# An antibody interface on an antibiotic biosynthesis monooxygenase

## The covered surface

The binder covers a patchwork of helices and loops, where charged side chains lie among hydrophobic ones, on an antibiotic biosynthesis monooxygenase from Pseudomonadota. It is an antibody Fv with a heavy chain (HC) and a light chain (LC). No design here has been made or assayed, and all structures and binding effects are computed.

Target sequence: MPTTPTIARIWRGRTRRDIADAYEPYLRAEGIPPLEKTALGVQLLREDRDTETWFTTISYWADMQAMTAFTKGEPTKVHHLDRDAEFLIELPERIEIHRILVDRRGLR

Starting binder: VH: QVQLVQSGAEVKKPGASVKLSCKASGYTFTSSGANWVRQAPGQGLEWIGRINAFFGTASYAQKFQGRATLTADESTSTAYMELSSLRSEDTAVYFCARFFLDPSGTKKKYWGQGTLVTVSS VL: DIQMTQSPSSLSASVGDRVTITCRASQSSGNMVNWYQQKPGKAPKLLIYAASLLQSGVPSRFSGSGSGTDFTLTISSLQPEDFATYYCQQLGVYHDTFGQGTKVEIK

Structure prediction before any mutation:
């Protein structure tokens, strides 16, 4: 029986448009695997805007306790990748933590 | 205000290992990563590897695969680099470096003072 | 690993000269190239990151340009404190690589 997630952990970061294509593979290689080991699911999203690109990582967790075991401390604290200071226009200050109210993916 | 303080100079014989430390002080870093770079006498900079202590991930230059080991202790804000099977060509100054975002939002890269490792018979 | 070929290996210049140093990557890194200055006995100092972004506190006479595989550091008017060795660094997905350095000497 698959465990249904109740928590979404959301990280957002933005780069200049001209370095986004270098950041995406770095984020795939360094940022995603640790989440894949422990989360119920992981999505990496990209939105290209006029002058910048936004990346969003959403990880899904059974409950707050499962997510806190991963974070090893303050649940909203951002754990930056080594190069985030070089890639990101600004370093995000907090992680968004959302309770999942509806999760109906794969409809239709 | 922010300092990276590295452990002291080492003298080693060929075949030995050395473990160097790099402690951050003065301000809480916003990044868990540390980079290690060395410079042999009269030579250029050579990247050894990097570690992200929170994620437990490390990457190494191909030349150092199997000989270098990077670790970190986030509770003490200290990064470590161990190099095994030392040879005379490992004689160099070893630097650690970390990016930091100060309270004003300014991104800065900080370097330790360097640690001389001398490998000689 | 990506290779970085830096040129020239050394140059002589006078105060006030425009100095240009180039780096060529063996393959594209998506413009993740840093430039450093190093004086004898000191740790390197970051000048330029992401090919063209000036590090805080670095004088505006320093600039970076280039994309793809070819990158340039320019010092528009050389000052006495600029006599040093300069390095480029490519930041790859897993691995970084320094160029071999360019020594900028007086005269």
């Amino acid at each position: 029986m698959p465990t249904t997630p109740t928590i979404a952990r959301i990280w957002r970061g933005r780069t200049r448009r001209d370095i986004a294509d270098a950041y995406e593979p770095y984020l795939r290689a360094e940022g995603i695997p640790p989440l894949e080991k422990t989360a119920l699911g992981v999505q990496l999203l990209r939105e290209d805007r006029d002058t910048e690109t936004w990346f969003t990582t959403i990880s899904y967790w059974a409950d707050m306790q499962a997510m806190t075991a991963f974070t090893k401390g303050e649940p909203t604290k951002v754990h930056h990748l080594d190069r985030d200071a070089e890639f990101l226009i600004e370093l995000p200050e907090r992680i968004e933590i959302h309770r999942i109210l509806v999760d109906r993916r794969g409809l239709r | 205000q922010v300092q990276l303080v590295q452990s002291g100079a080492e003298v080693k014989k060929p075949g030995a290992s050395v473990k160097l430390s790099c402690k951050a002080s003065g301000y809480t870093f916003t990044s868990s990563g540390a980079n290690w770079v060395r410079q042999a006498p009269g030579q250029g900079l050579e990247w050894i590897g990097r570690i992200n202590a929170f994620f437990g991930t490390a990457s190494y230059a191909q030349k150092f695969q199997g000989r270098a080991t990077l670790t970190a202790d986030e509770s003490t804000s200290t990064a470590y680099m161990e190099l095994s099977s030392l040879r005379s060509e490992d004689t160099a100054v070893y630097f650690c470096a970390r990016f930091f975002l100060d309270p004003s939002g300014t991104k800065k890269k900080y370097w330790g003072q360097g640690t001389l490792v001398t490998v000689s018979s | 690993d990506i290779q970085m070929t830096q040129s020239p290996s050394s140059l002589s210049a006078s105060v006030g000269d425009r100095v240009t140093i180039t780096c060529r990557a063996s393959q594209s890194s998506g413009n993740m190239v840093n430039w450093y200055q190093q004086k004898p006995g000191k740790a390197p100092k970051l000048l330029i990151y992401a090919a063209s972004l000036l590090q805080s506190g670095v004088p505006s006479r320093f600039s970076g340009s280039g994309s793809g595989t070819d990158f340039t550091l320019t010092i528009s008017s050389l000052q006495p404190e600029d006599f040093a060795t300069y390095y480029c660094q490519q930041l790859g997905v897993y691995h970084d690589t320094f160029g071999q350095g360019t020594k900028v000497e007086i005269k």

Numbering is sequential along each chain and follows no antibody scheme. Binder residues and edits carry HC or LC; unprefixed residues belong to the target.

Initially, HC Phe54 and HC Phe55 cover a patch around Phe70, HC Arg50 pairs with Glu30, and LC Asp96 pairs with Arg83. CDR-H3 lies against Ala85 and Glu86, while the light chain extends to Arg16 and Ile19. Each mutant is built on and compared with the reference, the best design up to that point.

## CDR-H1 and the Asp82 loop

The mutant HC G33D + LC Y94W is predicted to weaken binding greatly. HC Gly33 only grazes Asp82, whereas the aspartate presses against it and hydrogen-bonds to its backbone, bringing like charges together. In CDR-L3, LC Trp94 rests on Ala29 as the tyrosine does. Repulsion is a plausible cause, although the edits are not separated.

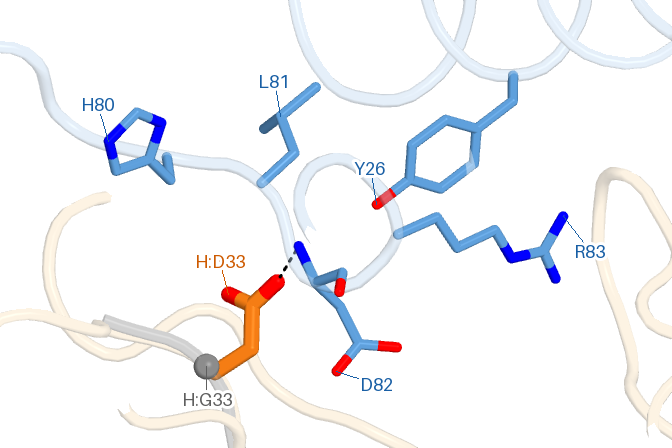
HC G33D beside target His80, Asp82 and Arg83, with the old side chain gray, the new one orange and the target's residues blue. Each close-up shows one of several predicted models, with close polar atoms joined by dashes; the text goes by what most predictions agree on, which may be fewer bonds.

HC S32L is predicted to strengthen binding. The small serine scarcely reaches His80, but leucine lies against His80, Asp82 and Ala85. Elsewhere, HC Arg50 gains contact with Arg83, and LC Met32 with Ile19. The larger nonpolar side chain probably fills space that serine leaves open, and this mutant becomes the reference.

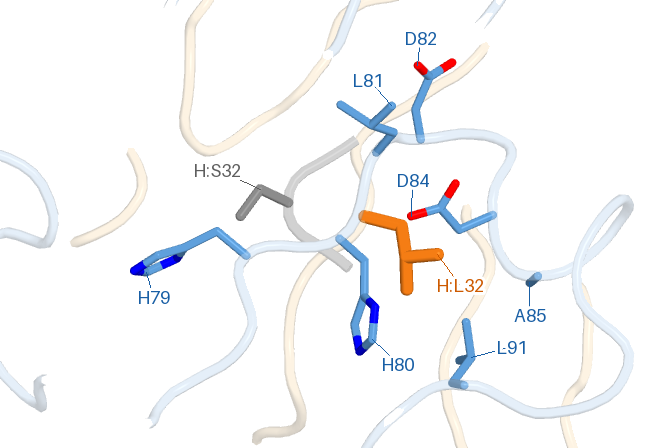
HC S32L with target His80, Asp82, Ala85 and Leu91.

## The light-chain edge and neighbouring loops

With LC G30A, the modelled interaction gets weaker. This CDR-L1 glycine skims Asp18, Ile19 and Ala22; alanine settles against Ala22, and LC Val93 picks up Tyr26. The added contacts do not explain the loss. The loop may need the close approach or backbone freedom that glycine allows.

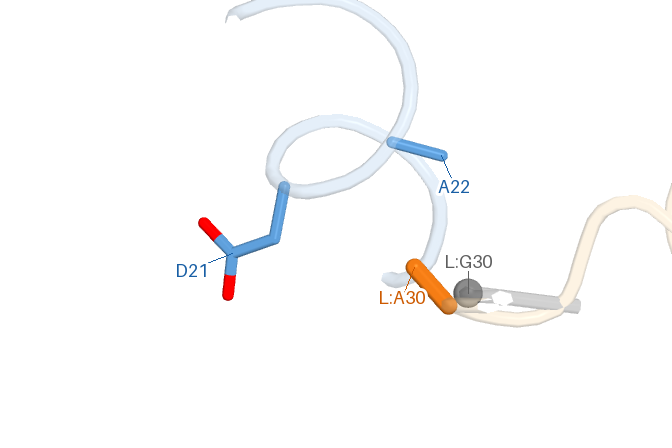
LC G30A near target Asp21 and Ala22.

LC G30P + LC N34V is expected to reduce affinity sharply. Proline also meets Ala22, while valine, also in CDR-L1, cannot make the hydrogen bond that LC Asn34 donates to Glu86. The salt bridge from HC Arg50 to Glu30 and the bond from LC Asn31 to the Asp18 backbone disappear too, despite new packing on Glu86 and Tyr26. A stiffer loop and a missing polar partner could both contribute.

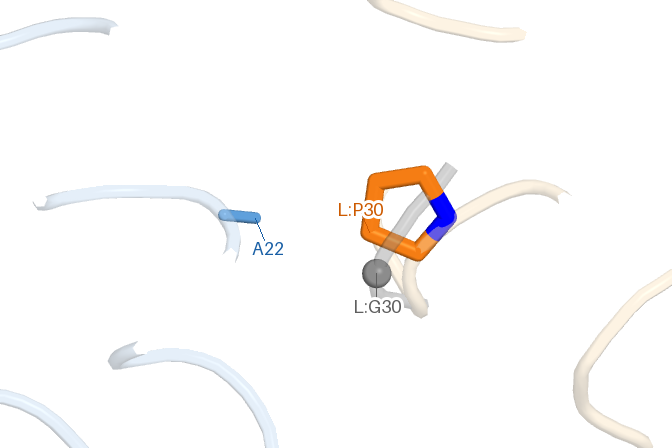
LC G30P next to target Ala22.

In CDR-L2, LC S52G is predicted to weaken binding. The serine hydrogen-bonds to Arg16, and glycine makes no lasting contact. More distant hydrogen bonds, from HC Asn52 to the His80 backbone and from HC Thr57 to Glu30, are also lost. The hydroxyl may therefore help to hold the whole Fv in position.

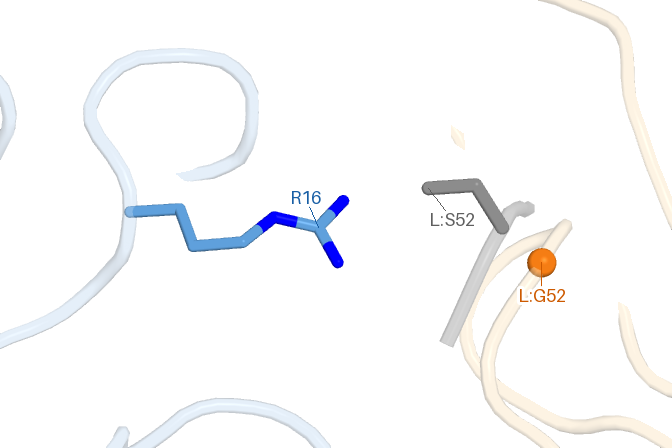
LC S52G and target Arg16.

The modelled interaction also gets weaker with HC I51P + LC N31R. In CDR-H2, proline sits against Asp82, which isoleucine hardly reaches. In CDR-L1, arginine gives up the asparagine's bond to the Asp18 backbone and forms no salt bridge in return. HC Asn35 and HC Leu101 gain contacts, but HC Asn52, HC Phe54 and HC Phe55 lose theirs with His80, Lys72 and Leu81, respectively. Either a distorted CDR-H2 or the lost light-chain bond could be responsible.

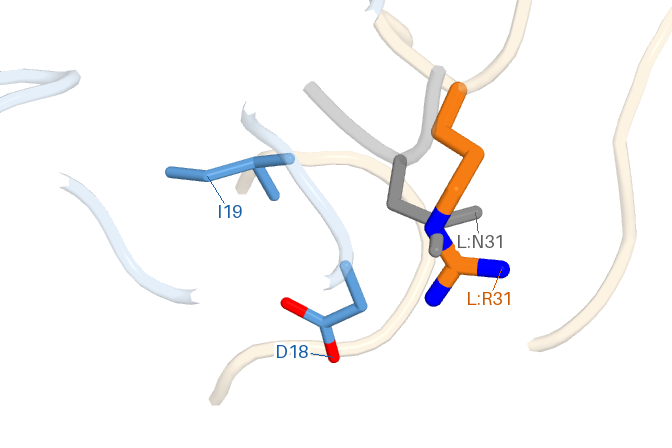
LC N31R beside target Asp18 and Ile19.

HC L32W + LC G92S leaves predicted binding about the same, and the reference stands. Tryptophan keeps none of the leucine's steady contacts with His80, Asp82 and Ala85, while LC Ser92 retains the glycine's backbone hydrogen bond to Arg83. HC Arg50 stops packing against Arg83, and LC Val93 gains Tyr26. Compensation is possible, but the contacts do not show why losing the leucine costs so little.

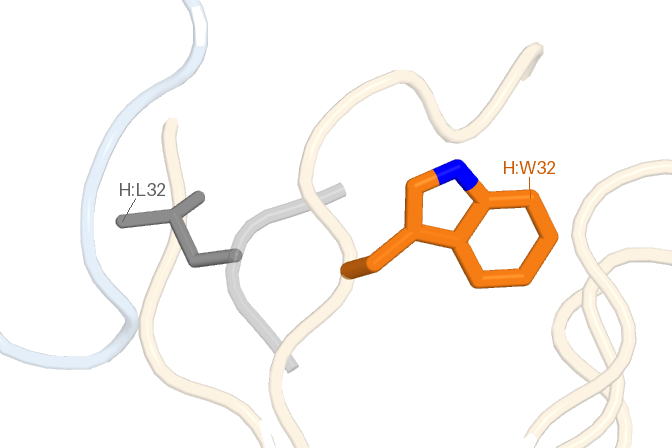
HC L32W, with the old binder laid onto the new pose and no target residue close enough to draw.

Little change in affinity is expected from LC Y94R, which is not kept. Tyrosine lies on Ala29, whereas arginine only brushes Ala29 and Glu30, forming no salt bridge. HC Thr57 also loses its bond to Glu30. The aromatic contact thus appears dispensable.

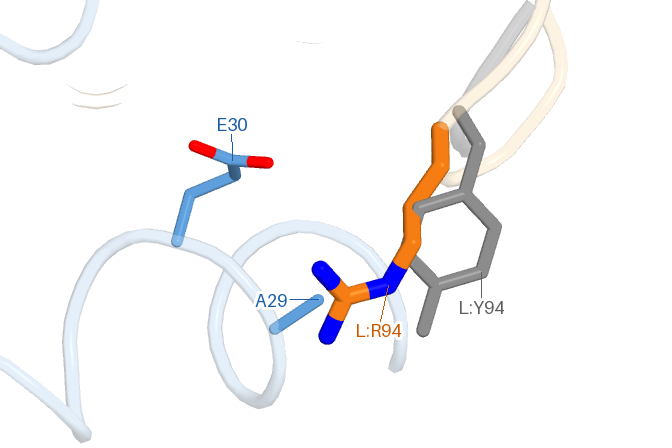
LC Y94R near target Ala29 and Glu30.

LC S29V is predicted to weaken binding severely. The serine has only a glancing contact with Ala22, and valine has no steady one. New contacts appear elsewhere with Ala22, Tyr26 and Ala85, but HC Leu32 leaves His80, LC Met32 leaves Ile19, and the HC Arg50 salt bridge to Glu30 breaks. Such scattered effects suggest that a branched side chain reshapes CDR-L1 and shifts the binder.

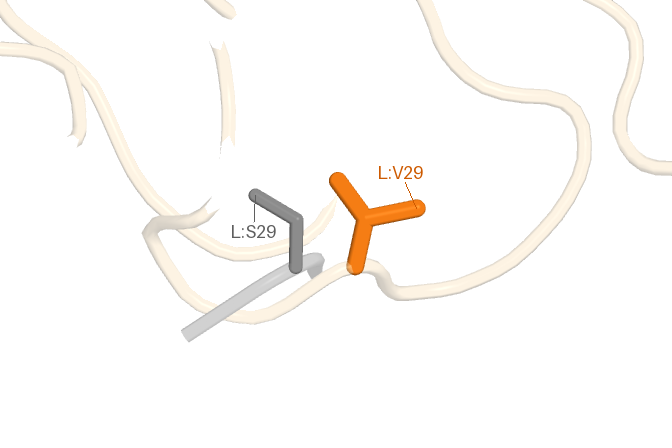
LC S29V, with no target residue near enough to be shown.

## The Ala85–Phe87 helix

HC F99W is expected to enhance affinity. At the base of CDR-H3, both phenylalanine and tryptophan lie against Ala85 and Glu86. The partners are unchanged, so the gain may come from the broader ring covering them more fully. The edit joins HC S32L in the reference.

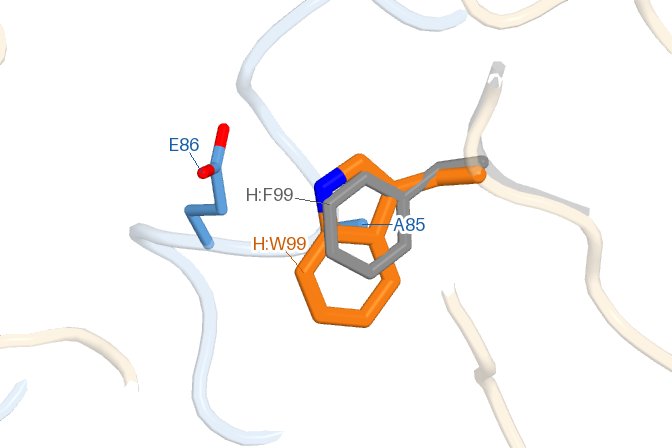
HC F99W against target Ala85 and Glu86.

For HC W99F + HC K107R, the modelled interaction gets weaker. The restored phenylalanine still meets Ala85 and Glu86. Arginine keeps the lysine's hydrogen bonds to the backbone of Ala85 and Leu88 and adds one to Ile89, while the framework residue LC Tyr49 loses Glu86. Undoing the tryptophan could account for the decline; the arginine does not make up for it, but need not be harmful itself.

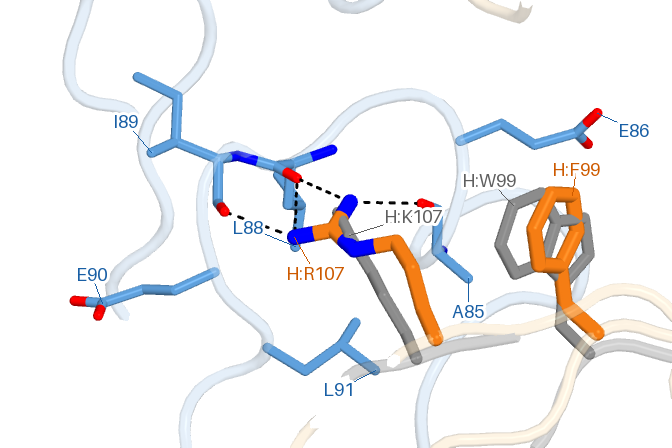
HC W99F + HC K107R with target Ala85, Glu86, Leu88 and Ile89.

LC M32F + LC N34K is predicted to weaken binding by a wide margin. Phenylalanine keeps the methionine's contacts with Glu86 and Phe87 but loses Ile19. Lysine replaces the asparagine's hydrogen bond with a salt bridge to Glu86, which also gains a bond from HC Trp99. LC Asn31, however, releases the Asp18 backbone. The bulkier pair may crowd the site, or burying the lysine may cost more than its salt bridge returns.

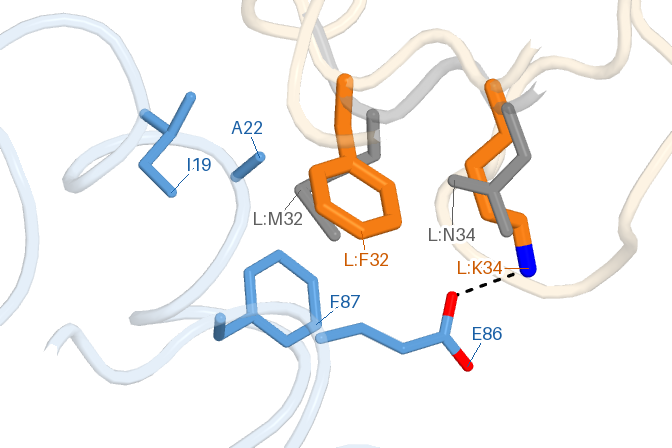
LC M32F + LC N34K among target Ile19, Glu86 and Phe87.

## Loops across the interface

HC G33A + LC S29T is expected to reduce affinity. Alanine presses on Asp82, which glycine only grazes, and threonine loses the serine's faint contact with Ala22. Neither edit is isolated. Like aspartate before it, alanine may crowd Asp82, while threonine shares the branched shape of the earlier valine.

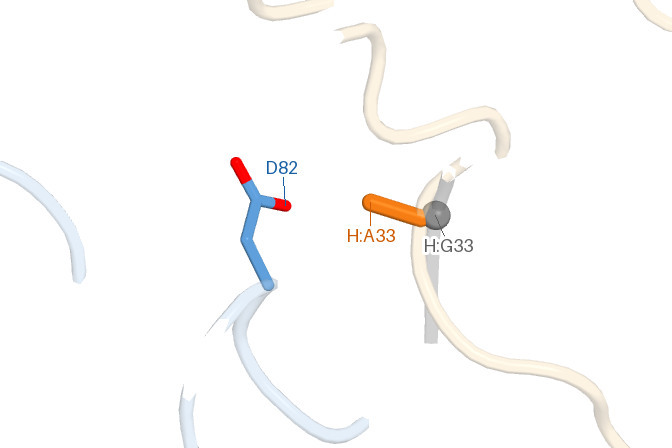
HC G33A beside target Asp82.

With HC F55Q + HC W99E, the modelled interaction gets far weaker. In the reference, HC Phe55 covers Pro34 and Phe70, and HC Trp99 covers Ala85 and Glu86. The mutant cannot be placed reliably on the target, so its contacts are unknown. Losing both rings and introducing an acid near Glu86 are likely liabilities, though their shares cannot be assigned.

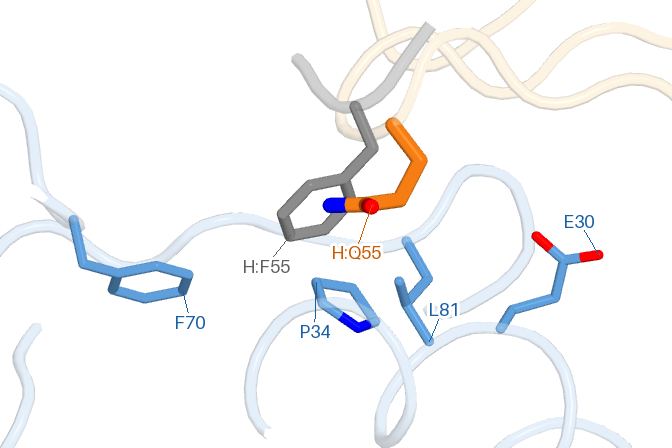
HC F55Q with target Pro34, Phe70 and Leu81.

HC T106I leaves predicted binding essentially unchanged and is set aside. Neither threonine nor isoleucine makes lasting contact from this CDR-H3 position, so the extra hydrophobic surface apparently finds nothing to cover.

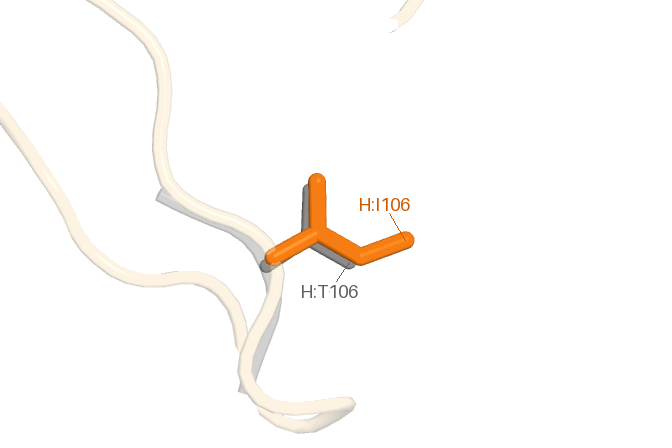
HC T106I, with no target residue within drawing range.

HC S31N + LC L53V is predicted to strengthen binding, and the mutant becomes the reference. In CDR-H1, asparagine loses the serine's marginal contact with His80. In CDR-L2, valine only skims Arg16, as leucine does in the preceding reference. These contacts do not explain the gain, and neither edit can be credited alone.

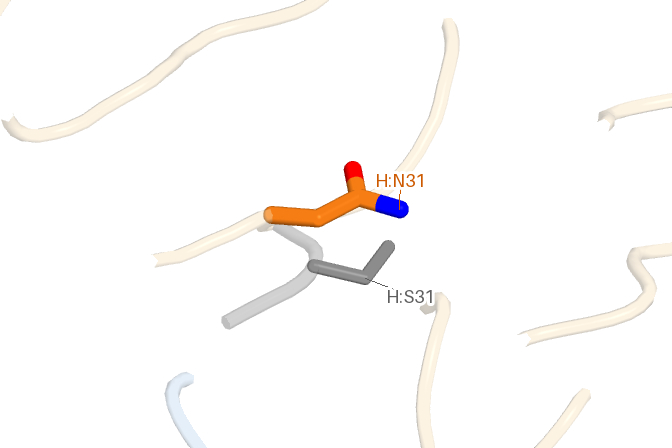
HC S31N, with no target residue close enough to appear.

## The complete interface

The best design carries HC S31N + HC S32L + HC F99W + LC L53V. It is predicted to bind far more strongly than the starting Fv, and its interface is modelled with confidence.

Final binder: VH: QVQLVQSGAEVKKPGASVKLSCKASGYTFTNLGANWVRQAPGQGLEWIGRINAFFGTASYAQKFQGRATLTADESTSTAYMELSSLRSEDTAVYFCARWFLDPSGTKKKYWGQGTLVTVSS VL: DIQMTQSPSSLSASVGDRVTITCRASQSSGNMVNWYQQKPGKAPKLLIYAASVLQSGVPSRFSGSGSGTDFTLTISSLQPEDFATYYCQQLGVYHDTFGQGTKVEIK

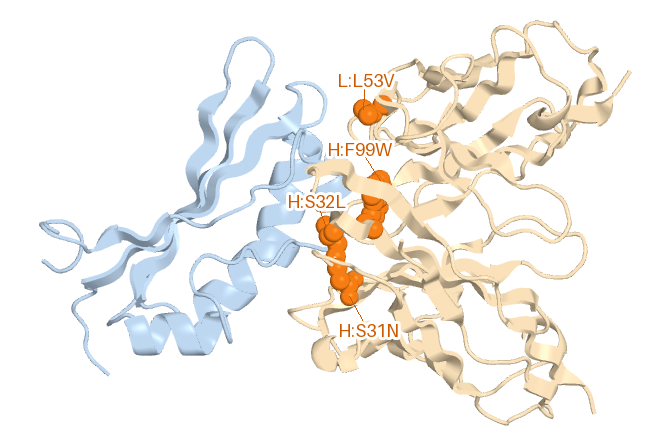
The final complex, with the target pale blue, the binder pale orange and the side chains that differ from the start as orange spheres.

The predictions favor nonpolar coverage around Ala85. The clearest single gains come from HC Leu32, which finally lies against His80, Ala85 and Leu91, and HC Trp99, over Ala85 and Glu86. The final model also retains aromatic HC Phe54 and HC Phe55 on the Phe70 patch, and flexible LC Met32 between Ile19 and Phe87.

Among polar contacts, the predictions favor the hydroxyl of LC Ser52 at Arg16 and, less certainly, the neutral amides of LC Asn31 at Asp18 and LC Asn34 at Glu86. HC Arg50 pairs with Glu30 and Asp82, LC Asp96 pairs with Arg83, and HC Lys107 bonds to the backbone of Ala85 and Leu88, although their individual contributions are not isolated.

Small residues are favored where the loops pass close to the target: LC Ser29, LC Gly30 and probably HC Gly33. The predictions argue against branched or larger replacements there and, on the evidence of paired edits, against prolines in the contacting loops, acids facing Asp82 or Glu86, and extra bulk at LC Met32 and LC Asn34.